Editing a minibinder against a MoaD/ThiS family protein

An arginine stands out at this site on a MoaD/ThiS family protein from Alteromonadaceae: it projects from a helix and meets three glutamates of the starting binder. Nearby, two phenylalanines on the target's strands form a hydrophobic patch. The 63-residue binder covers both features with two helices.

Target sequence: MATVKFFASVREQLHTSEVAVSIHEMTGETSATVTELVTGMIKDDEKWQLLSAEHLLVAVNQTMSSRDTVIKDSDEIAFFPAVTGG

Starting binder: GRPLSENERLALMLYRMESEVLQREKEEMLRENPGITEEEGDAFVAREMAEFEPLMKAVLRAQ

This is the structural model for those sequences.
């Protein structure tokens, strides 16, 4: 299972700090992109639509990442808001 | 003083946002669960901040 974590306003808006998702069960493959993960989550429950917002940043295994980053089961994926500087 | 870098601003704002969110969650937890002590609420916040700290370091490292 991959661990999907939410921080700051994302955790507050979802009322959830983390969920477990099986990449293998969702896609039939051993890996997926972050985009494919989010798409599969939305198909399961549209509350996850929030994760498609362009302003959200993503980290994979504690490394700032992009939505094109390839992930597998046992990975940790974090979503958190971008904040605009002054 | 020098202006903060973009990564430093993001890290500070994320820290503030996470801290504020967790404080609100602690307050809600204590309000909804009379058997939970203030000390247990503080332990919850500390545990959640410890999970957040590696993310903050990742933001500071980002190029």
């Amino acid at each position: 299972m991959a661990t999907v974590k939410f921080f700051a306003s994302v955790r507050e808006q979802l009322h959830t700090s983390e969920v477990a998702v099986s990449i293998h069960e969702m896609t039939g493959e051993t890996s997926a992109t972050v985009t494919e993960l989010v798409t599969g989550m939305i198909k399961d429950d549209e509350k996850w639509q929030l994760l498609s917002a362009e302003h959200l940043l993503v980290a994979v295994n504690q490394t700032m990442s992009s939505r094109d980053t390839v992930i597998k089961d046992s990975d940790e994926i974090a979503f958190f808001p971008a904040v605009t500087g002054g | 003083g020098r202006p903060l870098s973009e990564n430093e601003r993001l890290a500070l704002m994320l820290y503030r946002m996470e801290s504020e969110v967790l404080q609100r969650e602690k307050e809600e937890m204590l309000r909804e669960n009379p058997g939970i002590t203030e000390e247990e609420g503080d332990a919850f916040v500390a545990r959640e901040m410890a999970e957040f700290e590696p993310l903050m370091k990742a933001v500071l490292r980002a190029q």

All structures here, and all verdicts on whether binding rises, falls or holds, are computed rather than measured.

1. M17Q changes a helix 1 methionine that lies against the target's Ala8, Pro81 and Val83. Predicted binding is improved, and the edit is kept. Of those contacts, Gln17 retains only Ala8, so packing does not explain the gain.

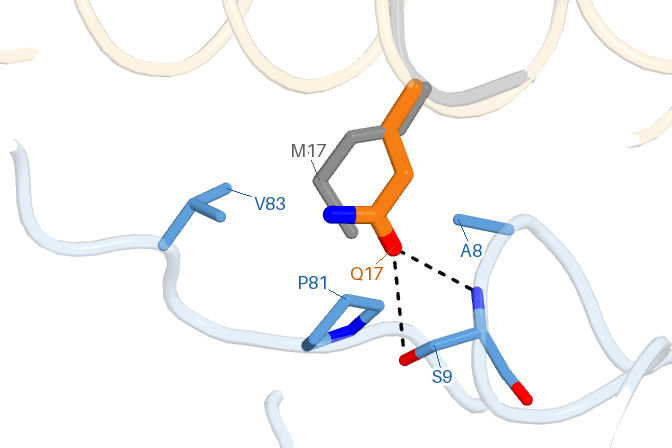
M17Q beside target Ala8, Ser9, Pro81 and Val83, with the old side chain gray, the new one orange and target residues blue. These views use one predicted model apiece and draw its polar contacts as dashes; the text goes by what most predictions agree on, which may be fewer bonds.

2. Q17R+V21R+P54E alters Gln17, on target Ala8; Val21, on target Ala8, Arg11 and Glu12; and helix 2's Pro54, on target Gln62. Computed binding goes down sharply, with no reliable placement of the binder. One possible cause is that Arg21 crowds and repels the target's arginine.

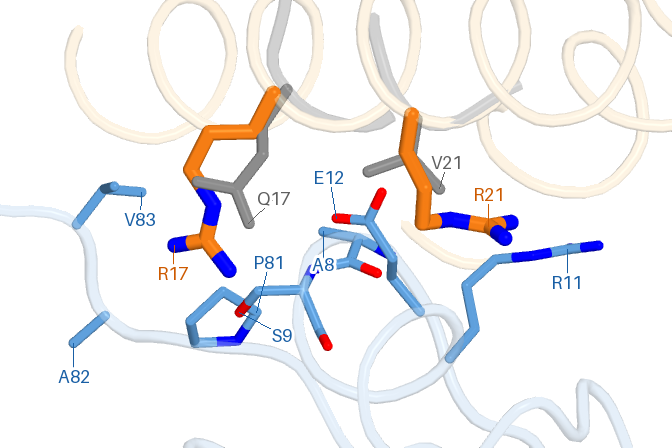
V21R and Q17R overlaid on the earlier pose, near target Ala8, Arg11 and Glu12.

3. L14K+L22F+E48D replaces Leu14, which rests on target Phe80 and Pro81, and Leu22 and Glu48, which respectively graze and form a salt bridge with target Arg11. The calculation strongly disfavors the design and leaves its docking uncertain. Burying a lysine against hydrophobic rings is a plausible cost.

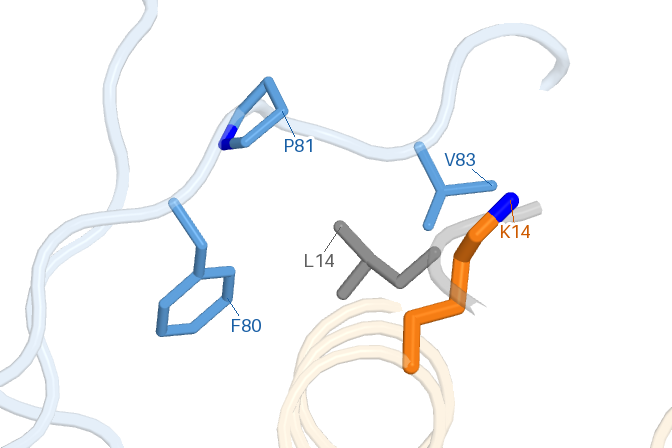
L14K beside target Phe80, Pro81 and Val83.

4. E18D+F52E+V59A shortens Glu18, which touches target Phe7, hydrogen-bonds to the Ala8 backbone and pairs with Arg11. It also replaces Phe52 and Val59, which cover target Phe7 and Phe80. The set is predicted to be very damaging, and no dependable complex emerges, perhaps because both target rings lose hydrophobic partners.

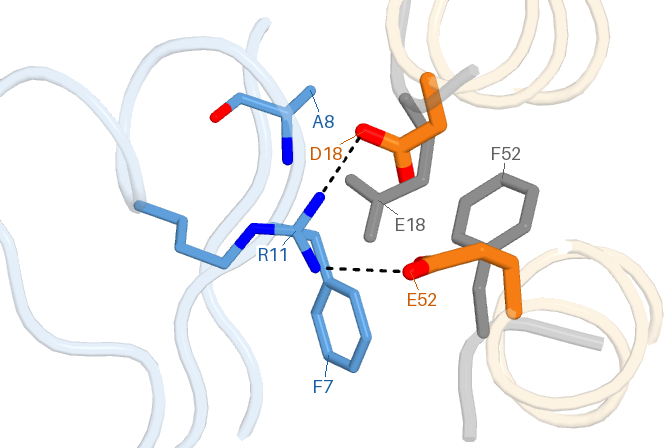
E18D and F52E near target Phe7, Ala8 and Arg11.

5. Q17F+V21P+L55I changes two residues that meet target Ala8, plus Leu55, which spans target Phe7 and Phe80. Predicted binding is greatly reduced, and the new contacts cannot be trusted. Proline may disrupt helix 1, though its effect is not isolated.

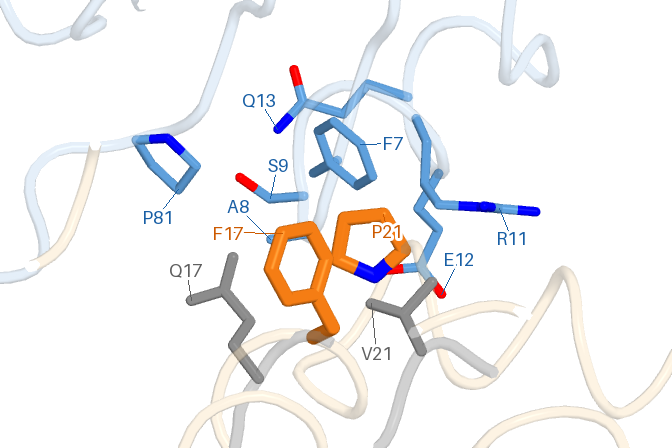
V21P and Q17F overlaid on the earlier pose, near target Ala8, Arg11 and Glu12.

6. F44Y+E51D+L55Y edits helix 2, where Phe44 skims target Arg11, Glu51 pairs with target Lys5, and Leu55 covers the two phenylalanines. The combination is predicted to be tolerated, with no clear gain, and is not kept. Asp51 preserves the salt bridge, while Tyr55 adds contacts with target Ala59, Gln62 and Ala78 and a hydrogen bond to Glu76. More contacts evidently need not mean a better design.

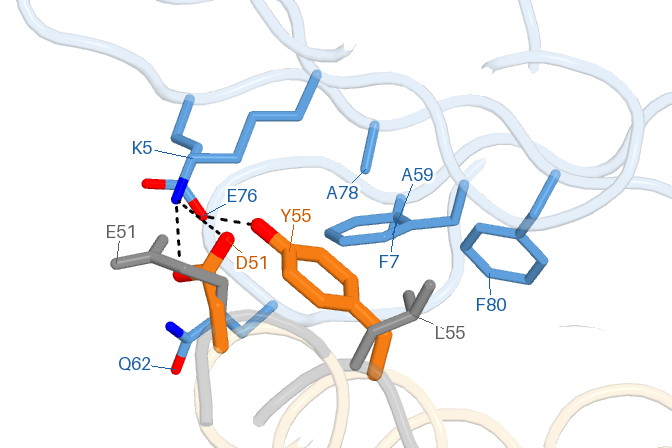
L55Y and E51D among target Lys5, Phe7, Glu76 and Phe80.

7. L10Q+E18N+E39A changes Leu10, now against target Leu57; Glu18, a partner of target Arg11; and Glu39, which has no lasting target contact. Computed binding goes up, and all three edits carry forward. Gln10 only brushes the target. Asn18 loses the salt bridge but keeps the hydrogen bond to target Ala8, while the binder's Leu22 and Glu25 settle against Arg11. This design alone cannot say which edit helps.

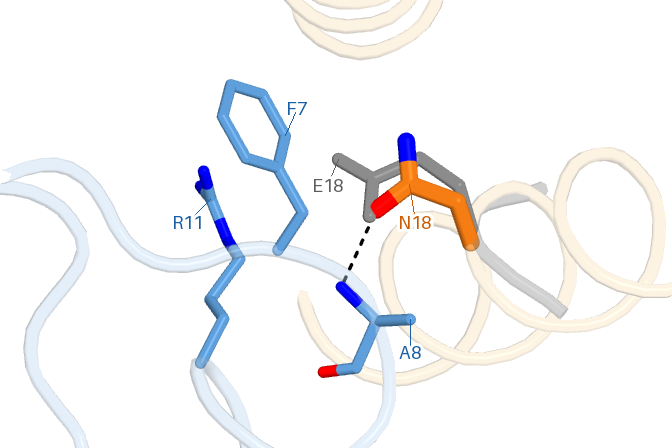
E18N beside target Phe7, Ala8 and Arg11.

8. E48L+F52W+R61Q affects a salt bridge to target Arg11, packing against Phe7 and a hydrogen bond to the Gln62 backbone, in that order. It is predicted to weaken binding greatly, and yields no trustworthy arrangement. Lost charge pairing and an oversized ring could both contribute.

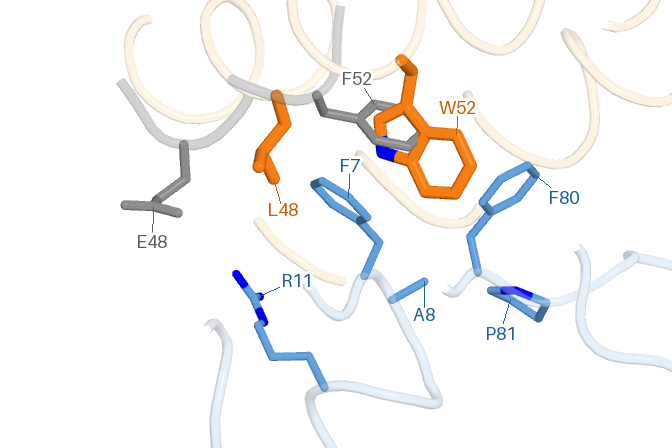
F52W and E48L near target Phe7, Arg11 and Phe80.

9. A58W enlarges a helix 2 alanine in light contact with target Gln62, Thr63 and Met64. This single edit is strongly disfavored by the calculation. The binder's position becomes uncertain, suggesting that tryptophan has no room beside this loop.

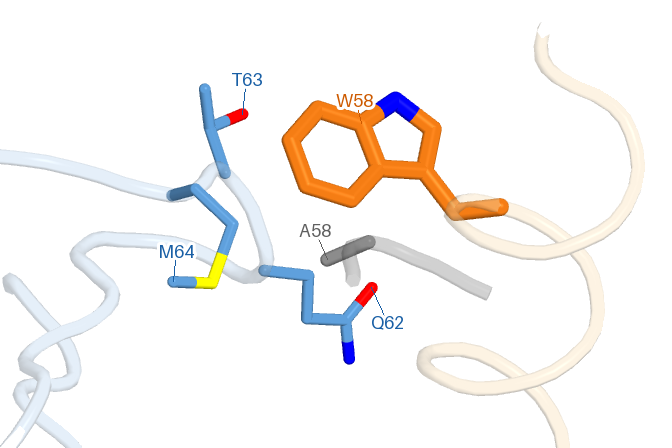
A58W overlaid on the earlier pose, beside target Gln62, Thr63 and Met64.

10. N18L+L22F+E51Q replaces the residues that hydrogen-bond to target Ala8, lean on Arg11 and pair with Lys5. Computed binding drops steeply, without a reliable complex to inspect. Leucine's side chain cannot make the Ala8 hydrogen bond, which may be part of the reason.

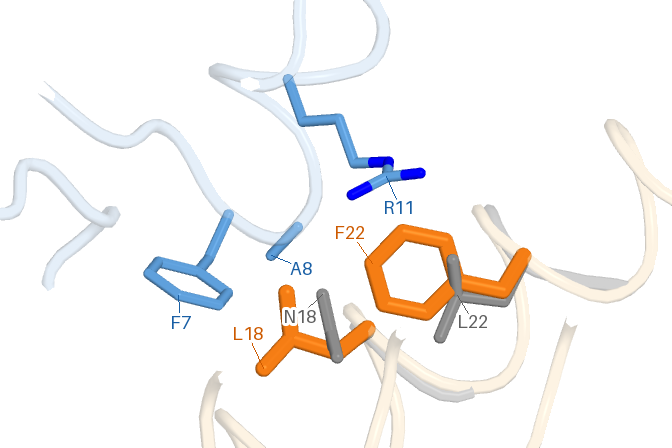
N18L and L22F overlaid on the earlier pose, near target Phe7, Ala8 and Arg11.

11. Q17F+N18E+L55Y changes Gln17, which in the best design so far hydrogen-bonds to target Ser9 and its backbone; Asn18, on target Ala8; and Leu55, on target Phe7, Ala78 and Phe80. Predicted binding is much reduced. Glu18 regains the Arg11 salt bridge and Tyr55 bonds to target Glu76, but Phe17 lies against Ser9 without hydrogen bonds. Since Tyr55 is tolerated in design 6, Phe17 is a reasonable suspect.

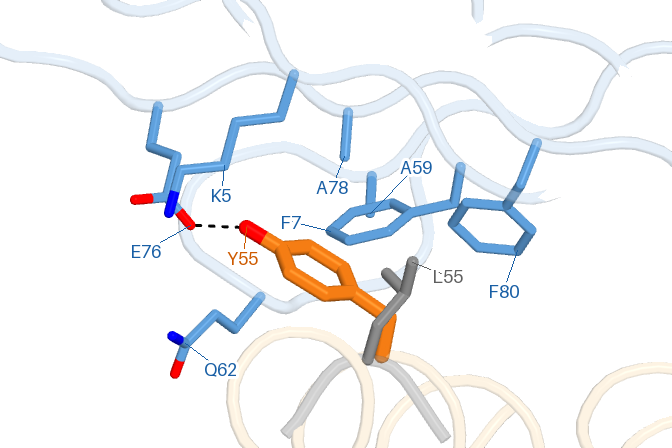
L55Y among target Phe7, Gln62, Glu76 and Phe80.

12. R24M+F52L+A62L alters Arg24, paired with target Glu12; Phe52, on target Phe7; and the loop residue Ala62, on target Met64. These edits are predicted to be severely damaging. With the docking unresolved, the lost salt bridge, lost ring and added bulk all remain candidates.

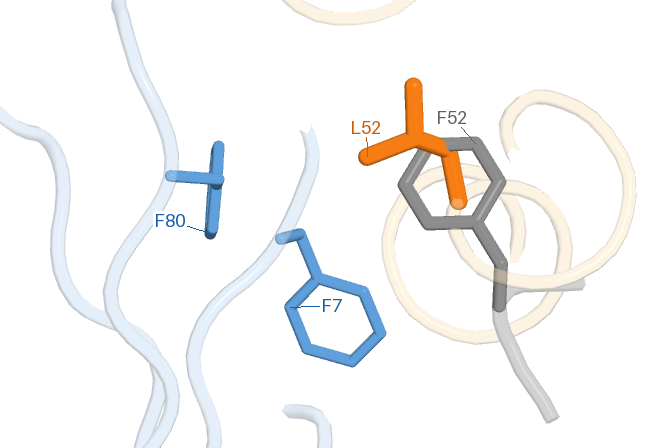
F52L beside target Phe7 and Phe80.

13. Q17V replaces only the glutamine that touches target Ala8 and bonds to Ser9. Computed binding goes down. Val17 keeps just the Ala8 contact. Glutamine thus outperforms both methionine and valine, probably because its amide can hydrogen-bond to Ser9.

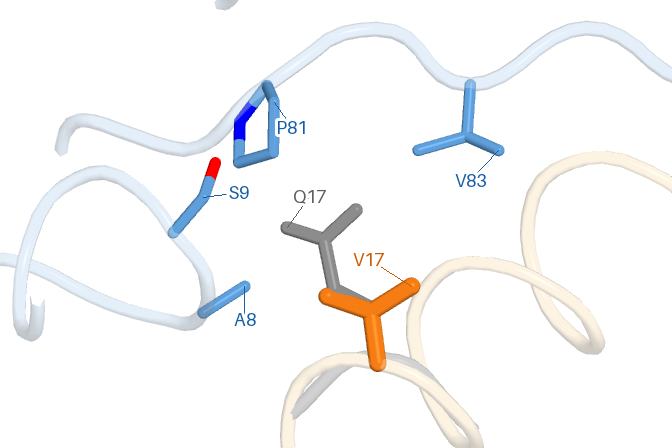
Q17V beside target Ala8, Ser9, Pro81 and Val83.

14. P54V swaps the helix 2 proline resting on target Gln62. The edit is predicted to weaken binding substantially. Val54 still touches Gln62, while the binder's Glu51 moves against target Lys5 and near the like-charged Glu76. The helix may shift unfavorably, but the contacts hardly explain so large a loss.

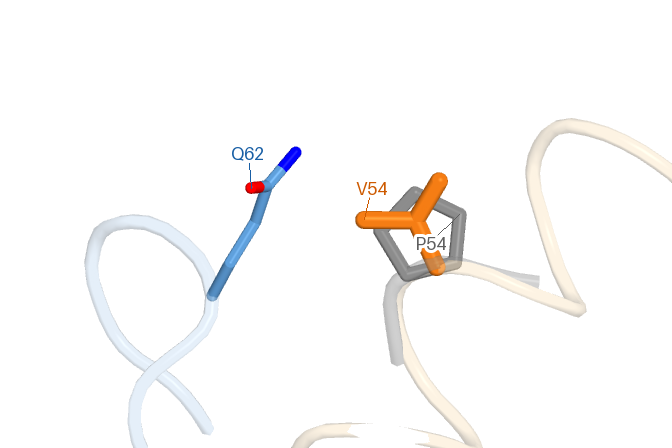
P54V beside target Gln62.

15. N18E restores the original glutamate where Asn18 bonds to the backbone of target Ala8. Predicted binding is essentially unchanged, so Asn18 stays. Glu18 keeps that bond and recovers the Arg11 salt bridge, while Leu22 and Glu25 lose their packing against that arginine. The charge seems optional, which suggests that design 7 owes its gain to L10Q, E39A or both.

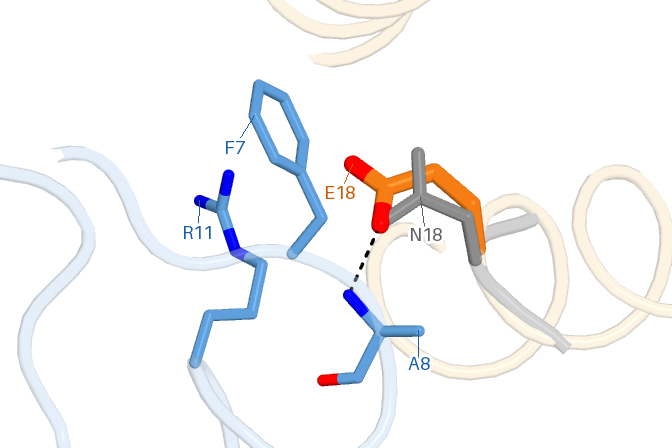
N18E beside target Phe7, Ala8 and Arg11.

16. F52Y+P54L+R61L changes the ring on target Phe7 and two residues that hold target Gln62. The design is heavily disfavored by the calculation and has no dependable bound structure. Losing Pro54 may be enough, judging by design 14, and Leu61 cannot replace arginine's hydrogen bond.

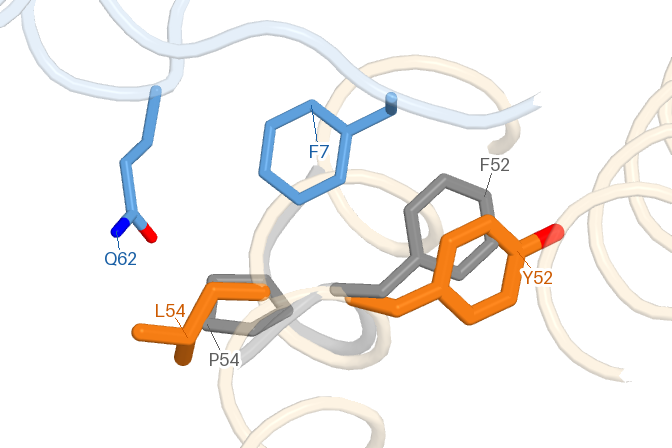
F52Y and P54L near target Phe7 and Gln62.

17. L14H+A58G+A62D edits Leu14, on target Phe80, Pro81 and Val83, and two alanines near target Met64. Computed binding falls a long way, leaving the contacts uncertain. Polar groups probably suit these hydrophobic partners poorly, and glycine may loosen helix 2.

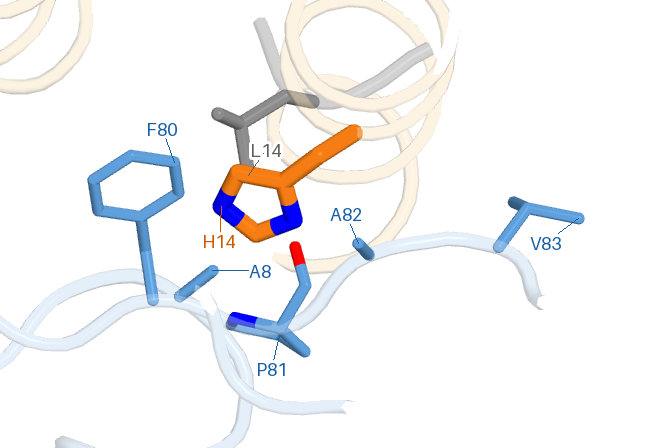
L14H beside target Phe80, Pro81 and Val83.

18. S5T+E51K+L55V changes Ser5, a loop residue without steady target contact; Glu51, paired with target Lys5; and Leu55, on target Phe7, Ala78 and Phe80. The calculation favors this design, and its edits are kept. Lys51 gives up the salt bridge, Val55 still covers both rings, and Ala58 now rests against target Gln62 and Thr63. The smaller valine may let helix 2 sit closer, but no edit can be credited individually.

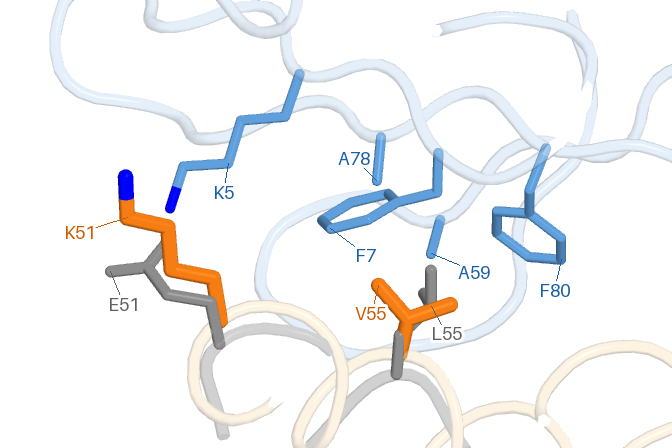
L55V and E51K among target Lys5, Phe7, Ala78 and Phe80.

Design 18 is the best overall, with predicted binding far better than at the start and a confidently modelled interface. It carries S5T+L10Q+M17Q+E18N+E39A+E51K+L55V.

Final binder: GRPLTENERQALMLYRQNSEVLQREKEEMLRENPGITEAEGDAFVAREMAKFEPVMKAVLRAQ

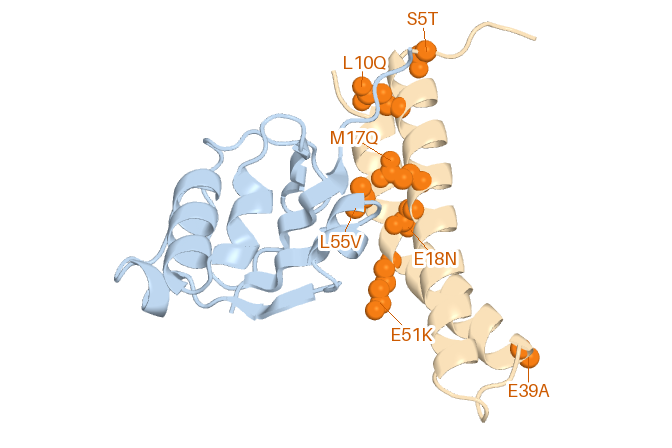
The final complex, with the target pale blue, the binder pale orange and side chains that differ from the start as orange spheres.

So what does this target want? The predictions favor hydrophobic cover for its Phe7 and Phe80, supplied by the binder's Leu14, Phe52, Val55 and Val59, with Met13 extending onto target Val83. Beside target Ala8 and Ser9, they favor hydrogen-bonding side chains: glutamine at binder position 17, and asparagine or glutamate at 18. The best model also surrounds target Arg11 with Leu22, Glu25 and Glu48, and meets target Glu12 with Val21 and Arg24. Along the target's Gln62 to Met64 loop, it keeps Pro54, small alanines at 58 and 62, and a backbone hydrogen bond from Arg61.

The clearest things to avoid, according to single-edit predictions, are methionine or valine at 17, valine in place of Pro54, and tryptophan at 58. Charges in the hydrophobic patch also look unfavorable, though that evidence comes only from combined edits. Salt bridges from positions 18 and 51 appear dispensable, and extra contacts alone do not ensure better predicted binding.